Mutating a nanobody against a DUF465 protein

The target is a DUF465 domain-containing protein from Shimwellia.

Target sequence: MFPDLNHLIPELKDANPRFRALFTRHQNLDREITDLEYIDGRGPCDKDKVAAMKREKLKIKDELYQIMRHAARQPQH

Starting nanobody sequence: EVQLVESGGGVVQPGGSLRLSCVASRIDFWLFSVAWYRQTPGNQRDWLATILSGGSTLYADSVKGRFTVSRDNAKNTVYLQMNSLRPEDTALYYCRDNDSDYWGQGTLVTVSS

This is the structural model for those sequences.
Amino acid sequence: MFPDLNHLIPELKDANPRFRALFTRHQNLDREITDLEYIDGRGPCDKDKVAAMKREKLKIKDELYQIMRHAARQPQH
Amino acid sequence: EVQLVESGGGVVQPGGSLRLSCVASRIDFWLFSVAWYRQTPGNQRDWLATILSGGSTLYADSVKGRFTVSRDNAKNTVYLQMNSLRPEDTALYYCRDNDSDYWGQGTLVTVSS
């Protein structure tokens, strides 16, 4: 079982500019999607926008996971 | 492609409490925002609460003050604490990853005397 990855987030945000940018983008997308779905979508454009945002969020989540998985398994050398 | 499993449903009397659990398996749970929904027969699913990956919480007005969502990332679990239950809270309850269109089987809550 991999260790709890939550402890890596502050370190990676400080040390890895790509991780920091992706993490910030993910959090912003997550909040915006939640806000839009809570307001009960206002039309076809809103549905397409949310779908595109969800796709981008998933791509970012995959990249964040790969960075964290690599960092968690990397030897101290 | 996360699988989330709901549990903790049951039969309670009005005014009672239940805690539902939403467990994620074999994944990095900290990246997921988890939302709770419920559905009564003949109706669409109603959003109840969301806990964001960073721990912030959002609630529908209908449950604010009675329901509390929390997460334990060490256990890959999100909880929904439901207090002051009423018969109209009887429903099938779901947890869902905000990024997924997948709906699980849900956990049934019945509030009756």

Nothing here has been measured: all structures and effects on binding are a model's predictions.

Design 1 makes two mutations in the starting nanobody, W30F in CDR1 and L58Q in CDR2. The starting design cannot be placed reliably on the target, so the old residues have no known partners. Predicted binding is essentially unchanged. With a smaller aromatic ring and a polar amide the placement is still uncertain, and the starting design remains the running best.

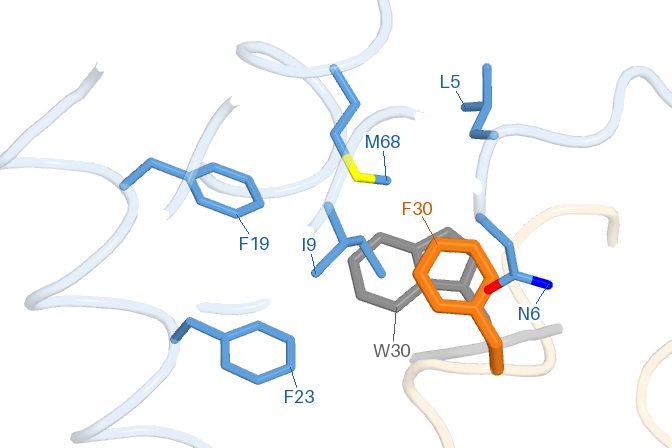
W30F near target N6, I9 and F23, with the old side chain in gray, the new one in orange and target residues in blue. Each close-up shows one of several predicted models, with close polar atoms joined by dashes; a bond that most other predictions lack is treated as absent in the text.

Design 2 replaces two leucines of the starting nanobody, also without known partners, through L31F in CDR1 and L58R in CDR2. Predicted affinity increases, and this becomes the running best. Binder F31 sits against target I9, F23, H26, K61, L64 and Y65, and its backbone hydrogen-bonds to H26. Binder R58 forms a salt bridge with target D35, although it also lies near the positive target R31. An aromatic ring in a largely nonpolar patch and a new charge pair could both help, but their effects cannot be separated.

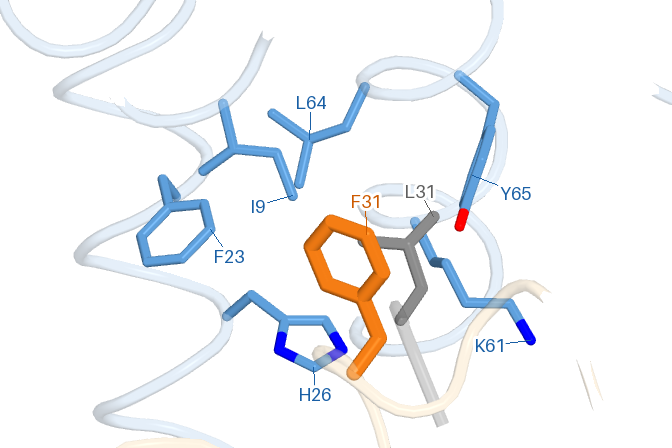
L31F among target I9, F23, H26, K61, L64 and Y65.

Design 3 tries L52M in CDR2, where the leucine rests on target D30, R31 and T34. The mutation is predicted to be tolerated, with no clear gain, and the running best keeps its leucine. Methionine touches the same residues, which suggests that one flexible nonpolar chain can stand in for another of similar size on this helix.

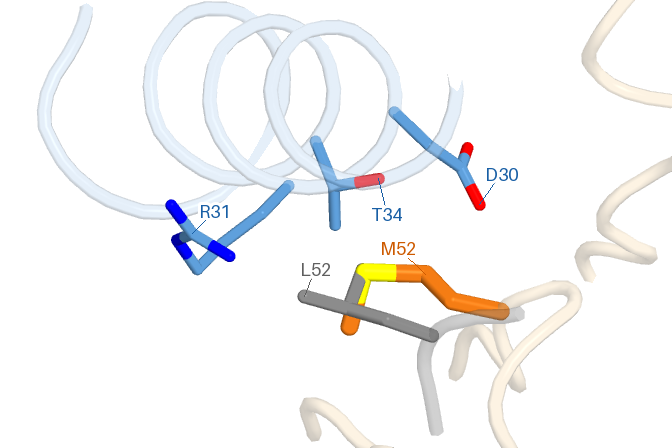
L52M beside target D30, R31 and T34.

Design 4 introduces T50I in CDR2, at a threonine that lies against target T34. The modelled interaction gets stronger, and the mutation is carried forward. Isoleucine keeps that contact and also reaches target Y38, while binder N98 gains a hydrogen bond to target E37. Trading a hydroxyl for more hydrocarbon probably gives the tyrosine ring a better surface to lean on.

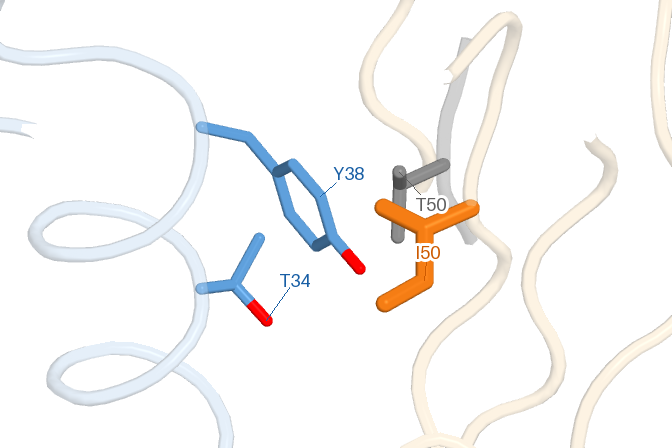
T50I with target T34 and Y38.

Design 5 carries S53Q in CDR2. The serine hydrogen-bonds to target D30 through both its backbone and its side chain. This mutation is expected to reduce affinity and is dropped. Glutamine retains the backbone bond, but its longer side chain lies against target H26 and Q27 and hydrogen-bonds to H26 instead. These new contacts apparently do not repay the loss of the bond between a hydroxyl and a charged carboxylate.

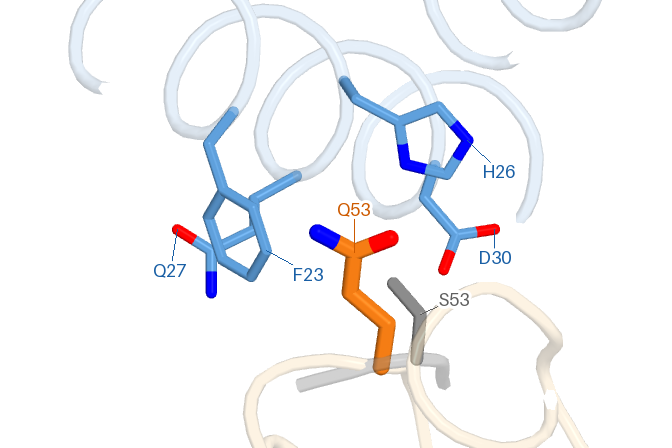
S53Q near target F23, H26, Q27 and D30.

Design 6 returns to the binder leucine that covers target D30, R31 and T34, this time with L52F. Predicted affinity decreases, so the leucine stays. Phenylalanine has the same partners, but binder S53 loses its hydrogen bonds to target D30, and binder I50 loses contact with target Y38. Since methionine is tolerated here, the likely problem is a rigid, bulky ring that displaces its neighbours, at a cost that new contacts elsewhere do not cover.

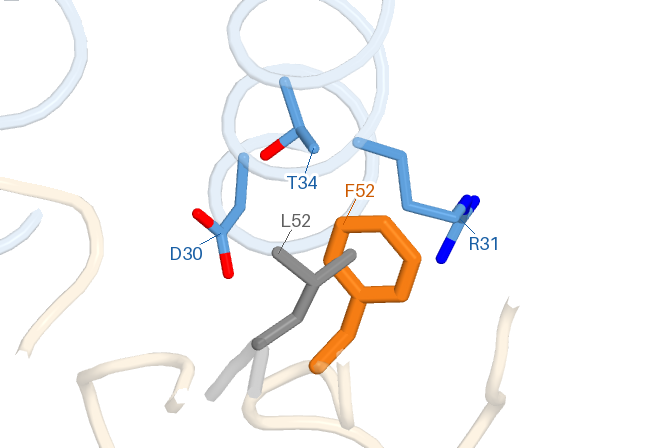
L52F against target D30, R31 and T34.

Design 7 combines I27G in CDR1 with I50S and L52H in CDR2. In the running best, I27 touches target F2, I50 touches target T34 and Y38, and L52 touches target D30, R31 and T34. The combination is predicted to be damaging and is discarded. Binder G27 makes backbone hydrogen bonds to target N6 and Y65, and binder H52 bonds to the backbone of target Q27 and R31. However, binder S50 only grazes target T34 and no longer reaches Y38. Lost nonpolar packing may outweigh the new polar contacts, though no single mutation can be blamed.

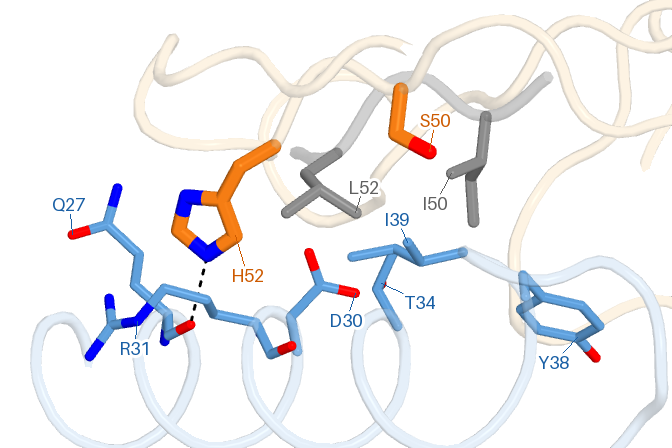
L52H and I50S with target Q27, D30, R31, T34 and Y38.

Design 8 pairs W30F with S53A. The tryptophan lies on target N6 and I9, and the serine bonds to target D30. Predicted binding is reduced, and the running best stands. Binder F30 keeps the tryptophan's partners and adds target F23, whereas binder A53 holds target D30 through its backbone alone. The missing hydroxyl is the more plausible cause, in line with S53Q, but this pair does not isolate it.

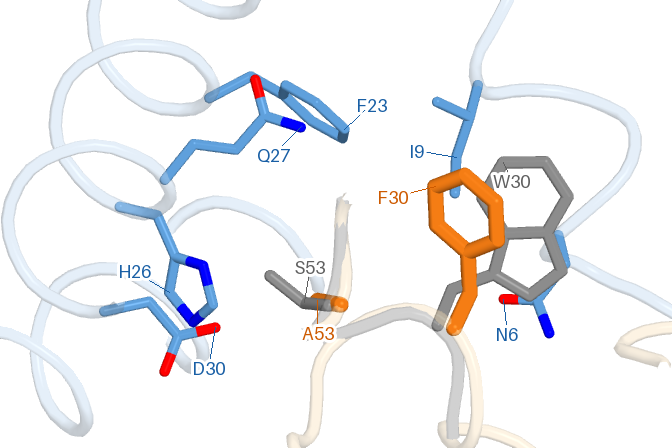
W30F and S53A with target N6, I9, F23 and D30.

Design 9 makes F32L in CDR1, where the ring just brushes target K61, together with S53L at the serine bonded to target D30. The modelled interaction gets weaker, and neither mutation is kept. Binder L32 still scarcely meets target K61, while binder L53 leaves D30 for target F23, H26 and Q27. Target K61 also switches its salt bridge from binder D28 to binder D99. Losing the bonds to target D30 again offers an explanation, although the other changes may contribute.

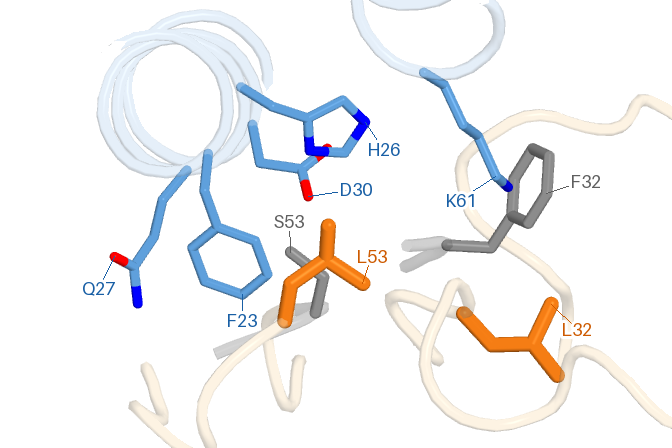
S53L and F32L with target F23, H26, Q27, D30 and K61.

Design 10 tests R96S in CDR3, where the arginine sits close to another positive charge, target K54. Predicted affinity decreases, and arginine is retained. Serine makes no lasting contact with the target, and packing is lost between binder N98 and target Y38 and between binder D28 and target K61. The arginine may help position the surrounding loops, so removing an apparent repulsion can cost more than it saves.

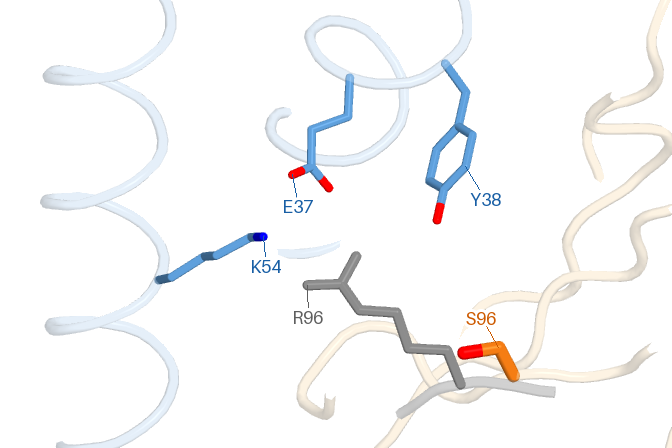
R96S near target E37, Y38 and K54.

Design 11 joins W30F to the CDR3 mutation S100L. The tryptophan contacts target N6 and I9, while the serine has no consistent partner. Predicted binding is greatly improved, and both mutations enter the running best. Binder F30 again adds target F23, and binder L100 settles on target L58. Binder F32 now meets that leucine too, and binder S33 gains a hydrogen bond to target K57. Covering target L58 with nonpolar side chains is a plausible source of the gain. W30F also appears in designs that show no improvement, but it is never tested alone, so its share is unknown.

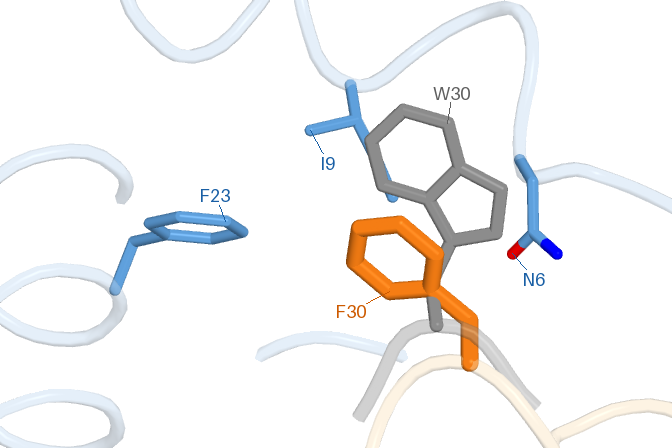
W30F beside target N6, I9 and F23.

Design 12 makes A35V at the end of CDR1, where alanine lightly touches target Y38. The mutation is predicted to be severely damaging and is left behind. Valine makes fuller contact with the tyrosine, but the binder's framework residues Y37 and W47 lose their packing against target Y38 and I39, respectively. The bond from binder S33 to target K57 also disappears. There seems to be too little room for a branched side chain, which gains its own contact by pushing others apart.

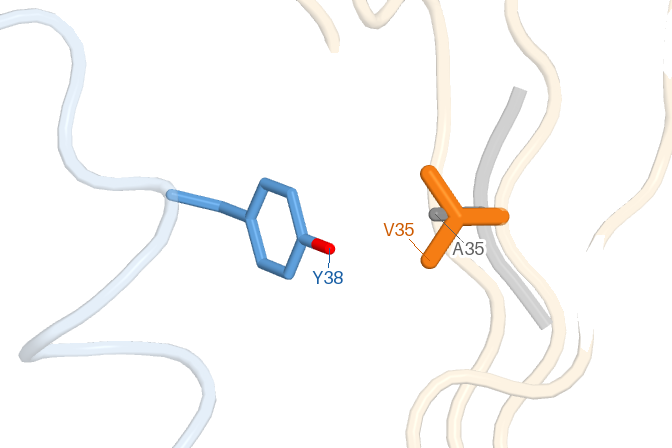
A35V next to target Y38.

Design 13 brings together I27V in CDR1 and N98E and L100Y in CDR3. Binder I27 touches target F2, and binder L100 touches target L58. Binder N98 hydrogen-bonds to target E37 and Y38 and, through its backbone, to K54. Predicted affinity decreases sharply, so none of these mutations is adopted. Binder V27 moves to target Y65, and binder Y100 keeps target L58 while adding K61. Binder E98 still holds target Y38 but puts a negative charge beside target E37, which loses the salt bridge it has with binder R96 in the running best. Charge repulsion is a likely contributor, although the other mutations could share the blame.

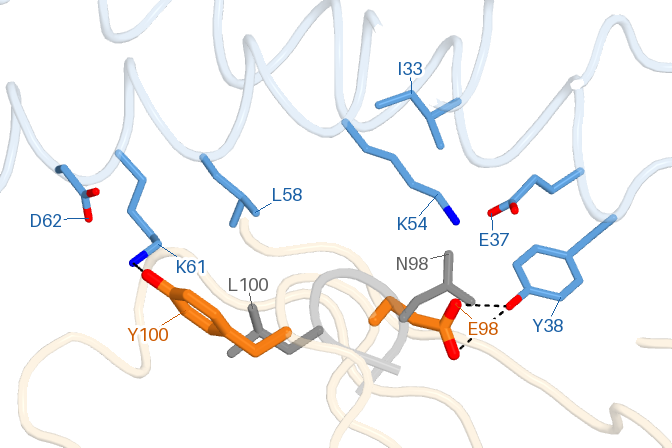
N98E and L100Y with target E37, Y38, K54, L58 and K61.

Design 14 tries I50W, at an isoleucine that currently rests on target Y38. The modelled interaction gets much weaker, and isoleucine stays. Tryptophan lies against target T34 and E37 instead, and binder Y37 loses its hydrogen bond to target Y38. Farther away, binder F30 and F32 lose contact with target N6 and L58, respectively. With threonine less favorable than isoleucine, this site appears to suit a medium nonpolar side chain, while a very large one may shift the whole interface.

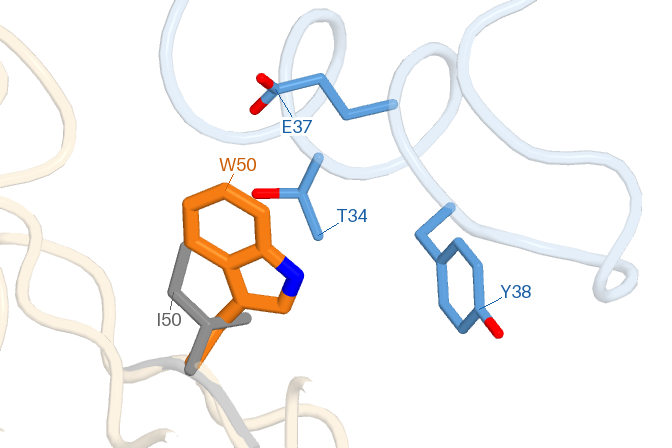
I50W with target T34, E37 and Y38.

Design 15 combines F32H in CDR1 with D99P in CDR3. The phenylalanine contacts target L58 and K61, and the aspartate forms a salt bridge with target K57 while lying near the negative target D30. The pair is expected to reduce affinity substantially and is not carried forward. Binder H32 hydrogen-bonds to target K61 but leaves L58, and binder P99 touches target K57 and L58 with no charge to offer. The lost salt bridge, the more polar ring and proline's constraint on the loop could each play a part.

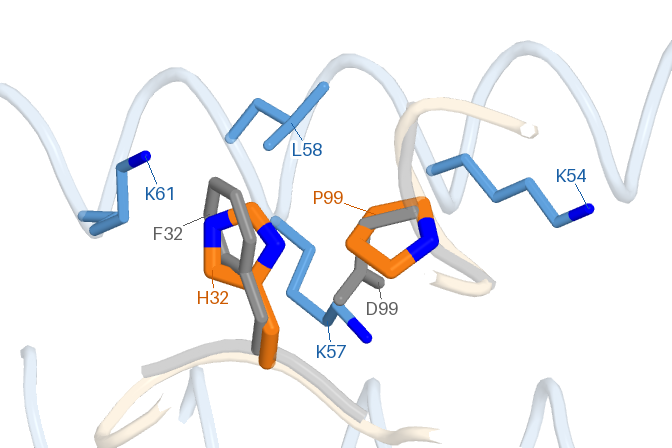
D99P and F32H near target K54, K57, L58 and K61.

Design 16 makes F31W in CDR1 and S53T and G54D in CDR2. The phenylalanine sits among target I9, F23, H26, K61, L64 and M68, the serine bonds to target D30, and the glycine only skims target Q27 and D30. The set is predicted to be advantageous and becomes the running best. Binder W31 occupies much the same patch and keeps the backbone bond to target H26. Binder T53 preserves the hydrogen bonds to target D30 and adds packing, consistent with a preference for a short hydroxyl side chain. Binder D54 forms a salt bridge with target R31. Any of these could explain the gain, which comes despite binder S33 losing its bonds to target D30 and K57.

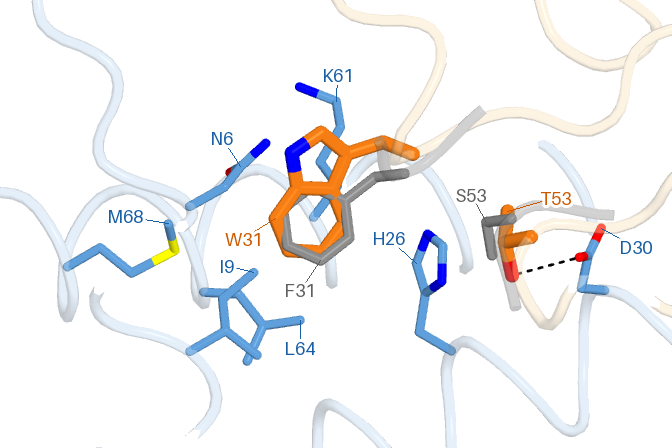
F31W and S53T with target I9, H26, D30, K61, L64 and M68.

Design 16 is the best overall, with predicted binding greatly improved over the start and a confidently modelled interface. It carries W30F, L31W, T50I, S53T, G54D, L58R and S100L.

Final nanobody sequence: EVQLVESGGGVVQPGGSLRLSCVASRIDFFWFSVAWYRQTPGNQRDWLAIILTDGSTRYADSVKGRFTVSRDNAKNTVYLQMNSLRPEDTALYYCRDNDLDYWGQGTLVTVSS

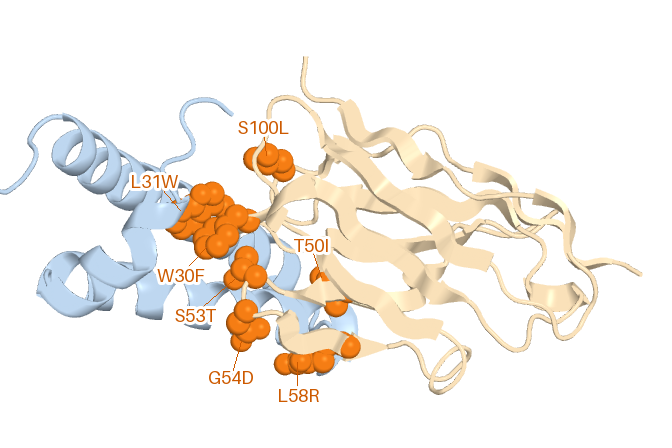
The whole final complex, with the target in pale blue, the binder in pale orange and side chains that differ from the start as orange spheres.

The predictions favor a binder that covers the nonpolar patches on this target's helices. Aromatic residues at binder positions 30 and 31 meet target I9 and F23, with position 31 extending to target L64 and M68, while binder F32 and L100 cover target L58. Medium nonpolar side chains suit binder positions 50 and 52, along the target helix from D30 to Y38, and the binder's framework Y37 and W47 complete the packing around target Y38 and I39.

Around these patches, the predictions favor matched polar partners: serine or threonine at binder position 53 for target D30, and asparagine at 98 for target E37 and Y38. The best design also pairs binder D54, R58, R96 and D99 with target R31, D35, E37 and K57, respectively, though of these only R96 is tested alone.

The predictions argue against extra bulk at binder position 35, tryptophan at 50, rings at 52, losing the hydroxyl at 53 and shortening the arginine at 96. On the less direct evidence of combined mutations, they also disfavor a negative charge at 98, proline at 99, and polar replacements for binder F32 or I50.